# Editing a minibinder against RecO

The target was RecO, a DNA recombination and repair protein from Mycoplasmopsis meleagridis, and the sequence used may represent one domain of it.

Target sequence: MAEKIEKVILLEIFPYRENSNDAIIKVMNNRKIFSLLARGINKTKSKNRANLQLGCLVEIEYFKARMSNRLSKLKRATLLTQLNYKKVELIKFINKIILFLLAFENLNTKFIYREYIRILKSINSLSASQFHFTKTYLVTKLFRPFGIEPNFYSCHVCFKKNNIAYFNFTGGGYECTEHNDNNFISSKVLELIYFSYHSYDNYIKKTDIISDEFIYRNYLMFLDANGILITWDKVSYSSIKKGE

The starting binder had 72 residues: MSKERKKIKEKFLKALSKISKKSGGDFRKKFMQLAPQLQDELLDMVAEGKEEEAVEKLADLFGLEEPLRRAR

This is the structural model for those sequences.
């Protein structure tokens, strides 16, 4: 049994058995999502429990199981990021992001792990509208793992980088003036589409509510057409009743 | 950290387990997943006699439906 030390994002804590002080924790590193047995963390004064906070970066020390049918065992947890728990909307947002991150179970997590850690650096300072902008950015991180990545680099027909006039959300990506079939998107929105894939910091700084809604809706339609449904929200009733 | 706090937590966990069985949501699991600071906030509400409000807040944080307040 080998001792391992690594930084992970905590996604879930659930009981190992009913009425047990032990839990299973589910975490994401830079390669995969995996689970560990965490003994005694449900006790009132567990130091490890205080360091295991959902959606946070945690350094874990653990004993790696040699056999795939056995659980690795948590030794020690050290919390590396702290959320501002006074911001209720941030906590609601993080809980939705966790549902999104769980979609990477059985996928390579290298890019989403790195991007989420980048987002965590500014997470406590995000405004309410920037939560939605962050969702739009994160949605694009599904395209490559699912093998449906549009061309975010050049015209998907001729690979020319100049005279970009359109973005074809049905799966092609950017189109130049020779291949856009007389379809147009404003240069402002084309730049925002670029940032929504390439640059988190530029996207959240430069986008706006109207442009973000347009881009997000089209990305969701593209995913849906490819059989991918995002589970950010389970309760559409409340948004219908309160969306006035 | 007292016997009183532990008693309040155990009472609330039992209530959440009953709600979880009725709703199909896992309210007990979701409470146990909360950071300790948020757990303490909900337990303060329960200690003040605001158990229903604590359940509502927990449901809101995770986007769960509240079967105790839902009409058929």
């Amino acid at each position: 049994m080998a001792e391992k030390i690594e930084k992970v994002i905590l996604l879930e804590i659930f009981p190992y058995r009913e009425n047990s002080n032990d839990a299973i924790i589910k975490v994401m590193n830079n390669r995969k999502i995996f689970s560990l047995l965490a003994r005694g963390i449900n006790k009132t004064k567990s130091k490890n429990r205080a360091n295991l906070q959902l959606g946070c970066l945690v350094e874990i020390e653990y004993f790696k199981a040699r056999m795939s049918n056995r659980l690795s065992k948590l030794k020690r947890a050290t919390l590396l990021t702290q959320l501002n728990y006074k911001k209720v909307e941030l906590i609601k947002f993080i809980n939705k992001i966790i549902l999104f991150l769980l979609a990477f179970e059985n996928l390579n997590t290298k890019f989403i792990y790195r991007e989420y850690i980048r987002i965590l650096k500014s997470i406590n300072s995000l405004s309410a509208s920037q939560f939605h902008f962050t969702k739009t950015y994160l949605v694009t991180k599904l395209f490559r793992p699912f093998g449906i990545e549009p061309n975010f680099y050049s015209c998907h027909v001729c690979f020319k980088k100049n005279n970009i006039a359109y973005f074809n959300f049905t799966g092609g990506g950017y189109e130049c003036t020779e291949h856009n079939d007389n379809n147009f998107i404003s240069s402002k929105v084309l730049e925002l589409i670029y940032f929504s894939y390439h640059s988190y910091d530029n996207y959240i700084k430069k986008t706006d509510i109207i442009s973000d809604e347009f881009i997000y809706r089209n990305y969701l339609m593209f995913l849906d057409a490819n059989g991918i449904l995002i589970t950010w929200d389970k309760v559409s009733y409340s948004s219908i009743k309160k969306g006035e | 950290m007292s016997k009183e706090r532990k008693k309040i937590k155990e009472k609330f966990l039992k209530a959440l387990s009953k709600i979880s069985k009725k709703s199909g949501g896992d309210f007990r699991k979701k409470f146990m997943q909360l950071a300790p600071q948020l757990q303490d906030e909900l337990l303060d509400m329960v200690a003040e006699g605001k158990e229903e409000e604590a359940v509502e807040k927990l449901a809101d944080l995770f986007g769960l439906e509240e079967p105790l307040r839902r009409a058929r």

The site on RecO combined strand residues (Glu12 to Pro15, Ala23), helix residues (including Arg49, Ile91, Lys92 and Asn95) and loop residues (including Asn42, Gln53, Leu54 and Tyr85). The binder's second helix lay against the strand, the loop after it met Arg49 and Gln53, and its third and fourth helices covered the region from Tyr85 to Asn95.

All structures and outcomes here came from computer prediction, not from experiment. Each round tested an edit to the baseline, meaning the best design up to that point.

## Round 1: p.Pro36Leu

The edit p.Pro36Leu was predicted to be very harmful. Binder Pro36, in the third helix, had only grazed target Arg49 and Ala50, and the leucine variant could not be placed on RecO with confidence. Proline restricts the backbone, so its role may have been structural.

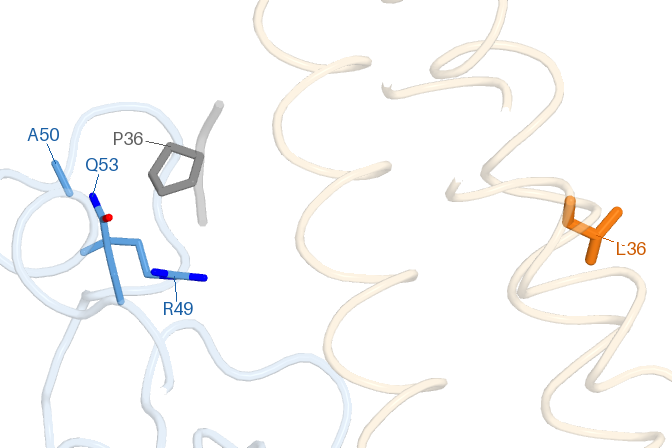
The p.Pro36Leu variant laid onto the baseline pose near target Arg49, Ala50 and Gln53, with the old side chain gray, the new one orange and target residues blue. Throughout, dashed lines are the polar contacts of just the one model drawn; only those that persist from model to model count as bonds in the text.

## Round 2: p.Pro36Ile

With p.Pro36Ile, predicted binding was sharply reduced. The light touch on target Arg49 and Ala50 again gave way to an uncertain pose. Two differently branched side chains had fared alike, suggesting that proline's shaping of the helix start mattered more than extra hydrophobic surface.

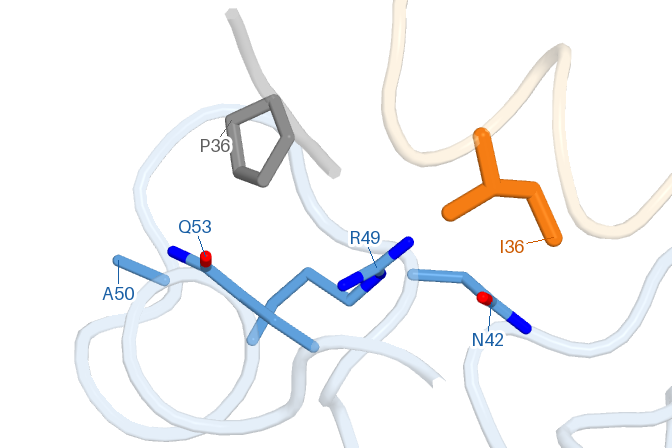
The p.Pro36Ile variant laid onto the baseline pose, with target Asn42, Arg49, Ala50 and Gln53.

## Round 3: p.Arg70Tyr

In the binder's fifth helix, p.Arg70Tyr was predicted to weaken binding greatly. Arg70 had made no consistent contact with RecO, yet replacing it with an aromatic residue left no reliable pose. The contacts did not explain this.

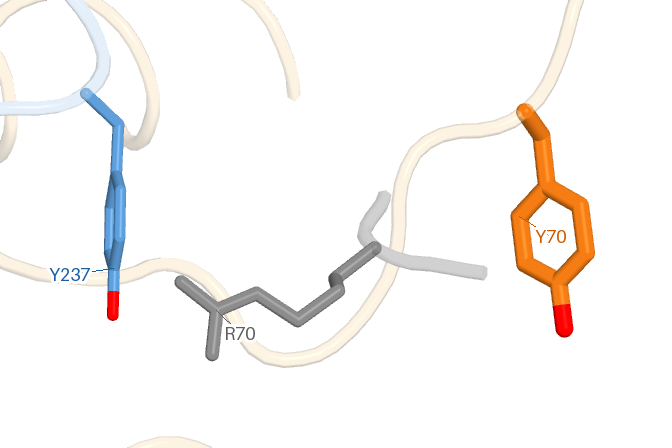
The p.Arg70Tyr variant laid onto the baseline pose, with target Tyr237.

## Round 4: p.Arg70Val

The edit p.Arg70Val was predicted to be harmful, though less so than tyrosine. Its pose was also uncertain, with no steady arginine contact whose loss could account for that. Both replacements removed a positive charge and favor helices less than arginine does, so the effect may have been indirect.

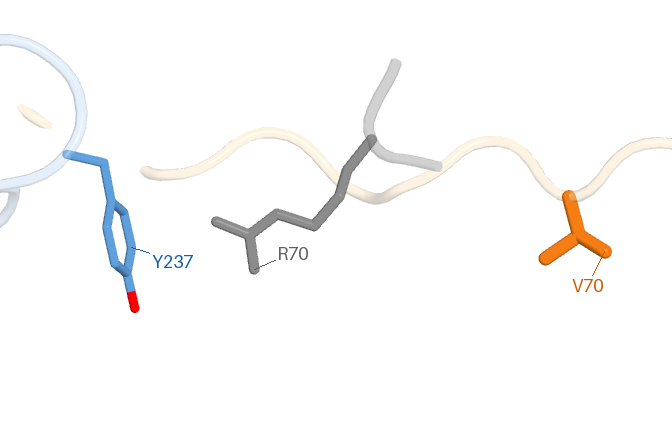
The p.Arg70Val variant laid onto the baseline pose, with target Tyr237.

## Round 5: p.Gly25Val

Predicted binding was improved by p.Gly25Val, and the variant became the baseline. Neither glycine nor valine at this binder loop position touched RecO consistently. Elsewhere, however, binder Met1 gained contact with target Thr44, and binder Met32 settled against target Phe14 and Pro15. Valine allows fewer backbone conformations than glycine and may have helped position the second helix.

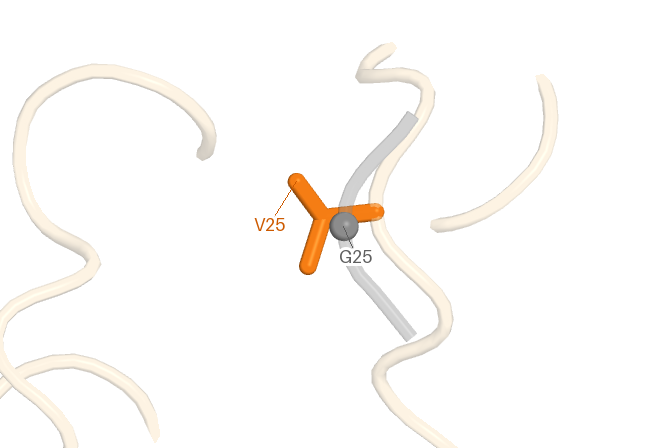
The p.Gly25Val edit, with no target residue close enough to be drawn.

## Round 6: p.Met32Phe

The edit p.Met32Phe was predicted to strengthen binding and was carried forward alongside Val25. In the binder's second helix, Met32 had rested on target Phe14 and Pro15 while its backbone hydrogen-bonded to target Arg49. Phenylalanine kept all of this and also reached target Ile13, Ala23 and Asn42. A broad, rigid ring probably covered this largely nonpolar patch better than a flexible methionine.

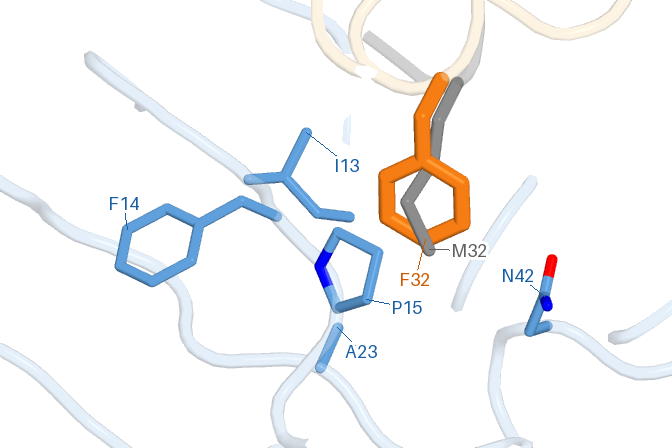
The p.Met32Phe edit among target Ile13, Phe14, Pro15, Ala23 and Asn42.

## Round 7: p.Gln37Tyr

Predicted binding was reduced with p.Gln37Tyr. Binder Gln37, in the third helix, had leaned on target Tyr85, and tyrosine did the same without finding another partner. The ring may have been an awkward fit there. A salt bridge from binder Lys29 to target Glu12, present at the start but absent from this baseline, returned without offsetting the loss.

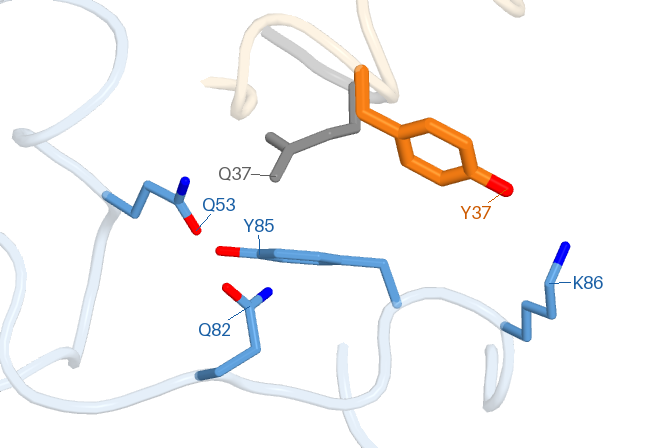
The p.Gln37Tyr edit beside target Gln53, Gln82, Tyr85 and Lys86.

## Round 8: p.Leu34Ile

The edit p.Leu34Ile was predicted to weaken binding. Both residues at this binder loop position hydrogen-bonded to target Arg49 through the backbone. The Lys29 salt bridge reappeared, but neighboring binder Ala35 lost its contact with target Gln53. Isoleucine branches closer to the backbone than leucine and may have altered the loop's shape.

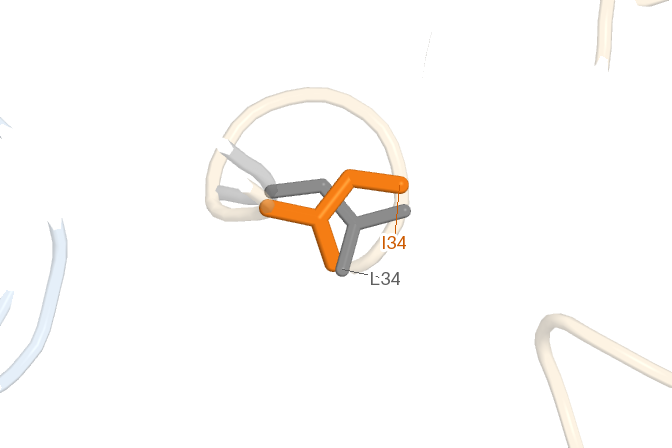
The p.Leu34Ile edit, with no target residue near enough to be shown.

## Round 9: p.Gln33Leu

In the binder's second helix, p.Gln33Leu was predicted to be severely harmful. Gln33 had sat against target Ile13 and Leu54, but despite these nonpolar neighbors, the leucine variant had no dependable pose. In the starting design, Gln33 had also hydrogen-bonded to the backbone of target Ile13, hinting that this spot favored a polar group that leucine lacked.

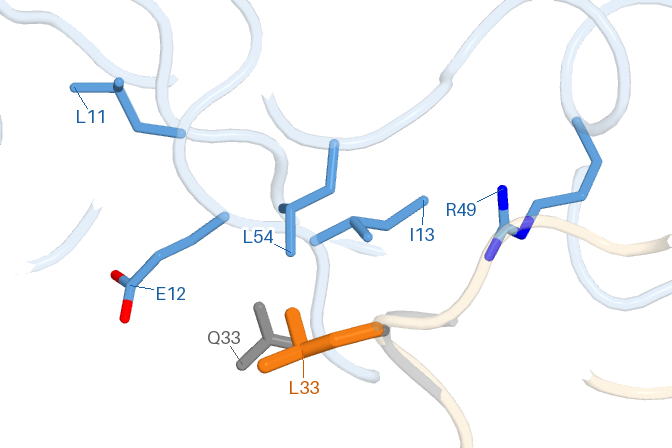
The p.Gln33Leu variant laid onto the baseline pose, with target Leu11, Glu12, Ile13, Arg49 and Leu54.

## Round 10: p.Leu38Phe

Predicted binding was greatly reduced by p.Leu38Phe. Like leucine, the phenylalanine in the binder's third helix lay against target Tyr85 and Ile91. Binder Leu61, however, lost its own contact with Ile91, although the Lys29 salt bridge returned. The larger ring may have crowded a patch that the binder's leucines had shared.

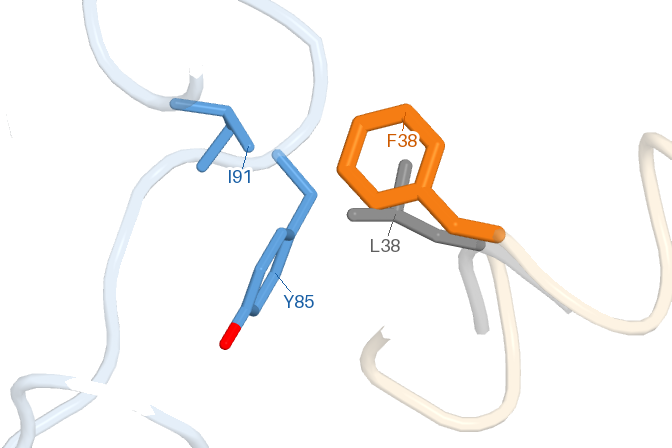
The p.Leu38Phe edit next to target Tyr85 and Ile91.

## Round 11: p.Phe62Arg

The edit p.Phe62Arg was predicted to weaken binding substantially. Binder Phe62, in the fourth helix, had rested against target Asn95, whereas arginine only brushed Asn95 and Leu54. Binder Ala35 also lost contact with target Tyr85. A flexible, charged chain was probably a poor substitute for the ring's flat surface.

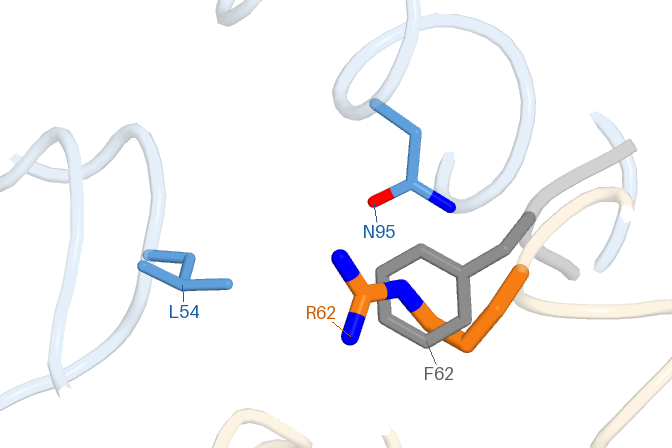
The p.Phe62Arg edit near target Leu54 and Asn95.

## Round 12: p.Leu34Tyr

With p.Leu34Tyr, predicted binding was reduced by a wide margin. The binder loop kept its backbone hydrogen bond to target Arg49, and the Lys29 salt bridge formed again, so the contacts offered no explanation. Since neither side chain met RecO directly, tyrosine may have fitted poorly within the binder itself.

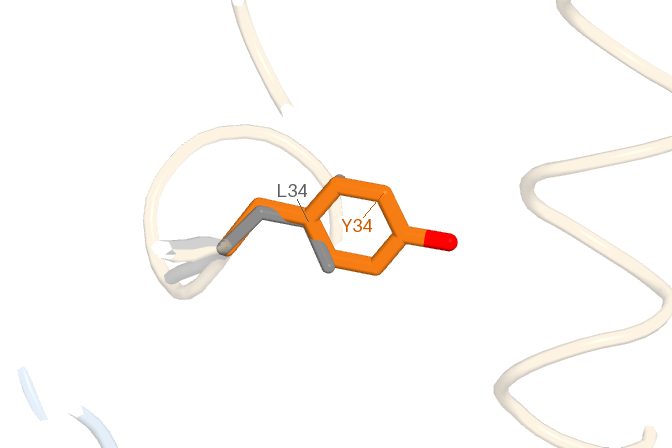
The p.Leu34Tyr edit, with no target residue within drawing distance.

## Round 13: p.Leu34Asp

The edit p.Leu34Asp was predicted to be highly harmful. Leucine's backbone had bonded to target Arg49, but the aspartate variant could not be positioned reliably. Branching, bulk and charge had each proved costly here, suggesting that leucine's particular shape supported the binder loop.

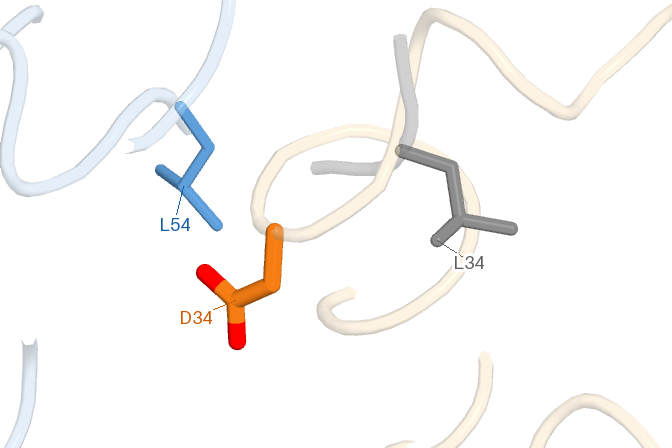
The p.Leu34Asp variant laid onto the baseline pose, with target Leu54.

## Round 14: p.Phe32Lys

Predicted binding was steeply reduced by p.Phe32Lys. The binder's backbone still bonded to target Arg49, but the ring's contacts with target Ile13, Phe14, Pro15, Ala23 and Asn42 all disappeared. The returning Lys29 salt bridge did not compensate. A charge, which prefers water, seemed ill suited to this mostly nonpolar surface.

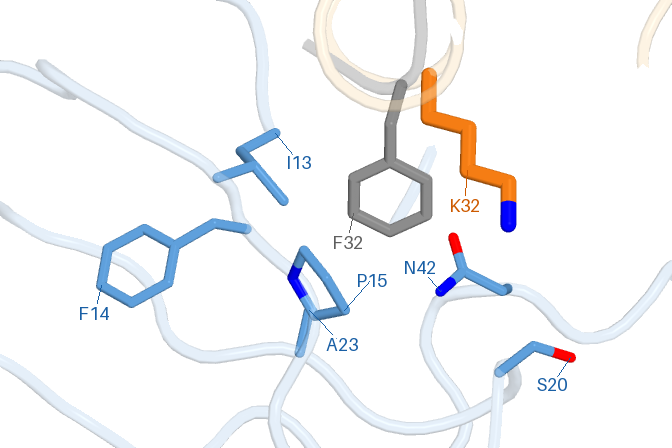
The p.Phe32Lys edit with target Ile13, Phe14, Pro15, Ser20, Ala23 and Asn42.

## Round 15: p.Phe32Ala

The edit p.Phe32Ala was predicted to weaken binding, though less than lysine had. Of the ring's partners, alanine retained only target Pro15, and the backbone bond to target Arg49 was lost. The Lys29 salt bridge appeared once more. Leaving this patch underfilled apparently cost less than placing a charge beside it.

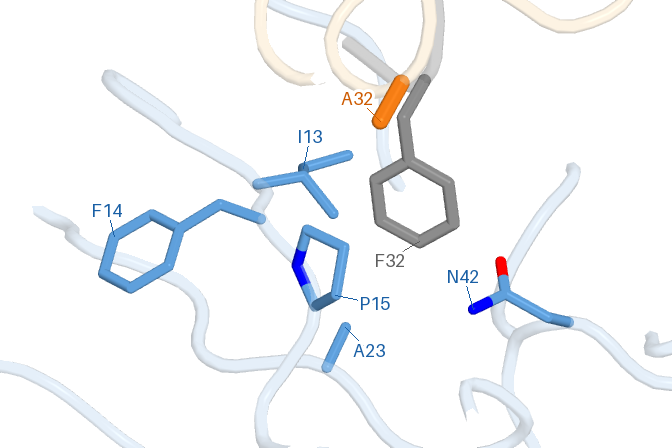
The p.Phe32Ala edit with target Ile13, Phe14, Pro15, Ala23 and Asn42.

## Round 16: p.Phe62Leu

In the binder's fourth helix, p.Phe62Leu was predicted to be very harmful. Leucine made only glancing contact with target Asn95, where phenylalanine had sat firmly, and the binder's pose shifted. Together with the arginine result, this suggested that the ring's size and shape mattered beyond simple hydrophobicity.

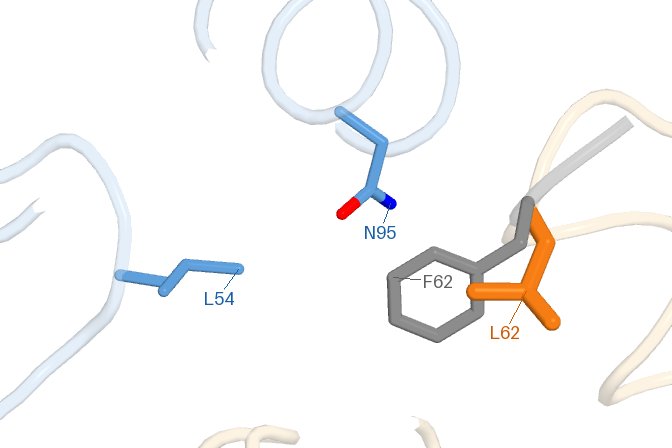
The p.Phe62Leu edit near target Leu54 and Asn95.

## Round 17: p.Gln33Asn

The edit p.Gln33Asn was predicted to be helpful, and it joined Val25 and Phe32 in the baseline. Asparagine kept glutamine's contacts with target Ile13 and Leu54 and restored the hydrogen bond to the Ile13 backbone. The shorter side chain may have presented its amide better, which would also fit the poor result with leucine.

The Lys29 salt bridge returned and binder Phe62 regained target Leu54, while binder Phe32 lost contact with target Ile13, Phe14 and Ala23. The gain therefore could not be assigned to the hydrogen bond alone.

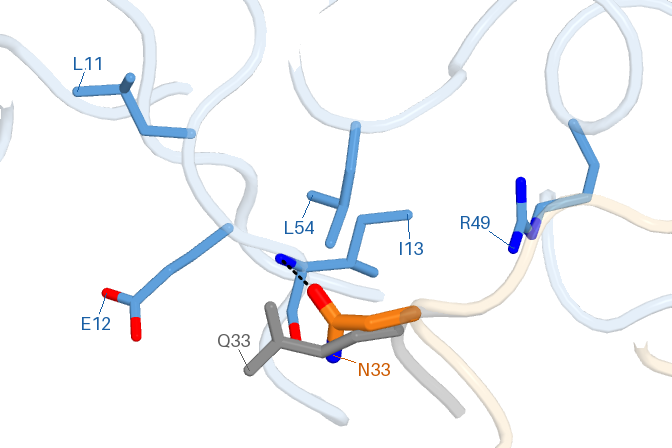
The p.Gln33Asn edit with target Leu11, Glu12, Ile13, Arg49 and Leu54.

## Round 18: p.Gln37Ile

Predicted binding was improved with p.Gln37Ile, and the edit was kept. Isoleucine lay against target Tyr85 as glutamine had, and binder Ala35 recovered its contact with the same residue. Given tyrosine's result at this position, a compact aliphatic side chain seemed to suit Tyr85 better than either an amide or a bulky ring.

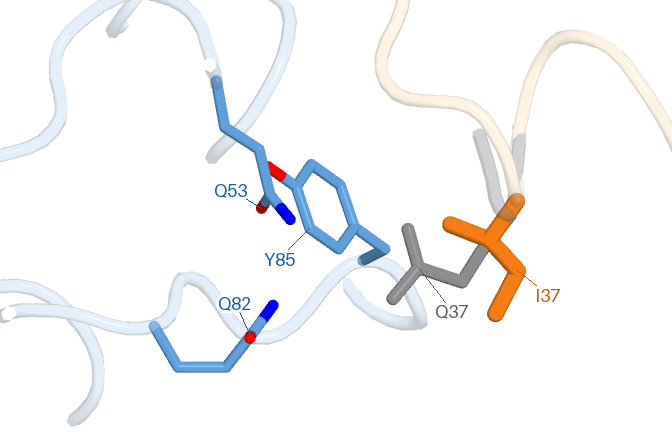
The p.Gln37Ile edit beside target Gln53, Gln82 and Tyr85.

## The final design

The best design carried p.Gly25Val/p.Met32Phe/p.Gln33Asn/p.Gln37Ile. It was predicted to bind far better than the starting design, and its interface was modelled with confidence.

Final sequence: MSKERKKIKEKFLKALSKISKKSGVDFRKKFFNLAPILQDELLDMVAEGKEEEAVEKLADLFGLEEPLRRAR

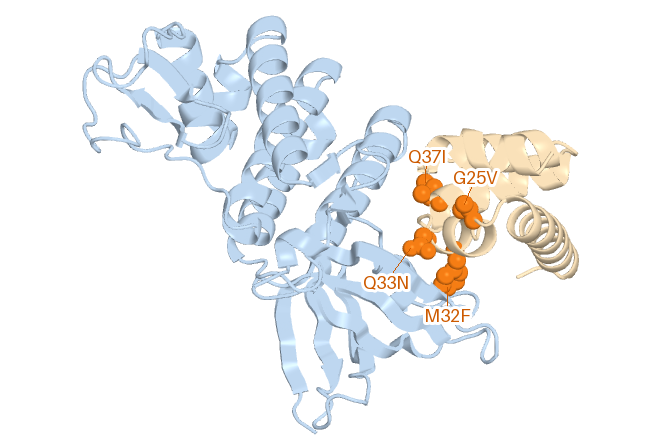
The whole final complex, with the target pale blue, the binder pale orange and the side chains that differ from the start as orange spheres.

## What RecO wanted from a binder

Along the target strand, the predictions favored an aromatic ring at binder position 32, which finally rested on target Ile13, Pro15, Ile41 and Asn42. Beside it, they favored a short amide at position 33 that bonded to the target's Ile13 backbone. The backbones of binder residues 32 and 34 held target Arg49.

Around target Tyr85 and Ile91, the predictions favored aliphatic side chains, with isoleucine at binder position 37 and leucine at 38. They favored phenylalanine at 62, against target Leu54 and Asn95. Binder Ala35 and Leu61 added packing, and salt bridges joined binder Lys29 to target Glu12 and binder Asp60 to target Lys92, though none of these binder residues was edited. The Lys29 bridge also appeared in many poorer variants, so it was a weak guide to quality.

The predictions argued against lysine or alanine at binder position 32, leucine at 33, aromatic rings at 37 or 38, and replacing the ring at 62. They also favored Val25 and keeping Leu34, Pro36 and Arg70, whose side chains touched RecO little or not at all but may have held the binder in a shape that fitted the site.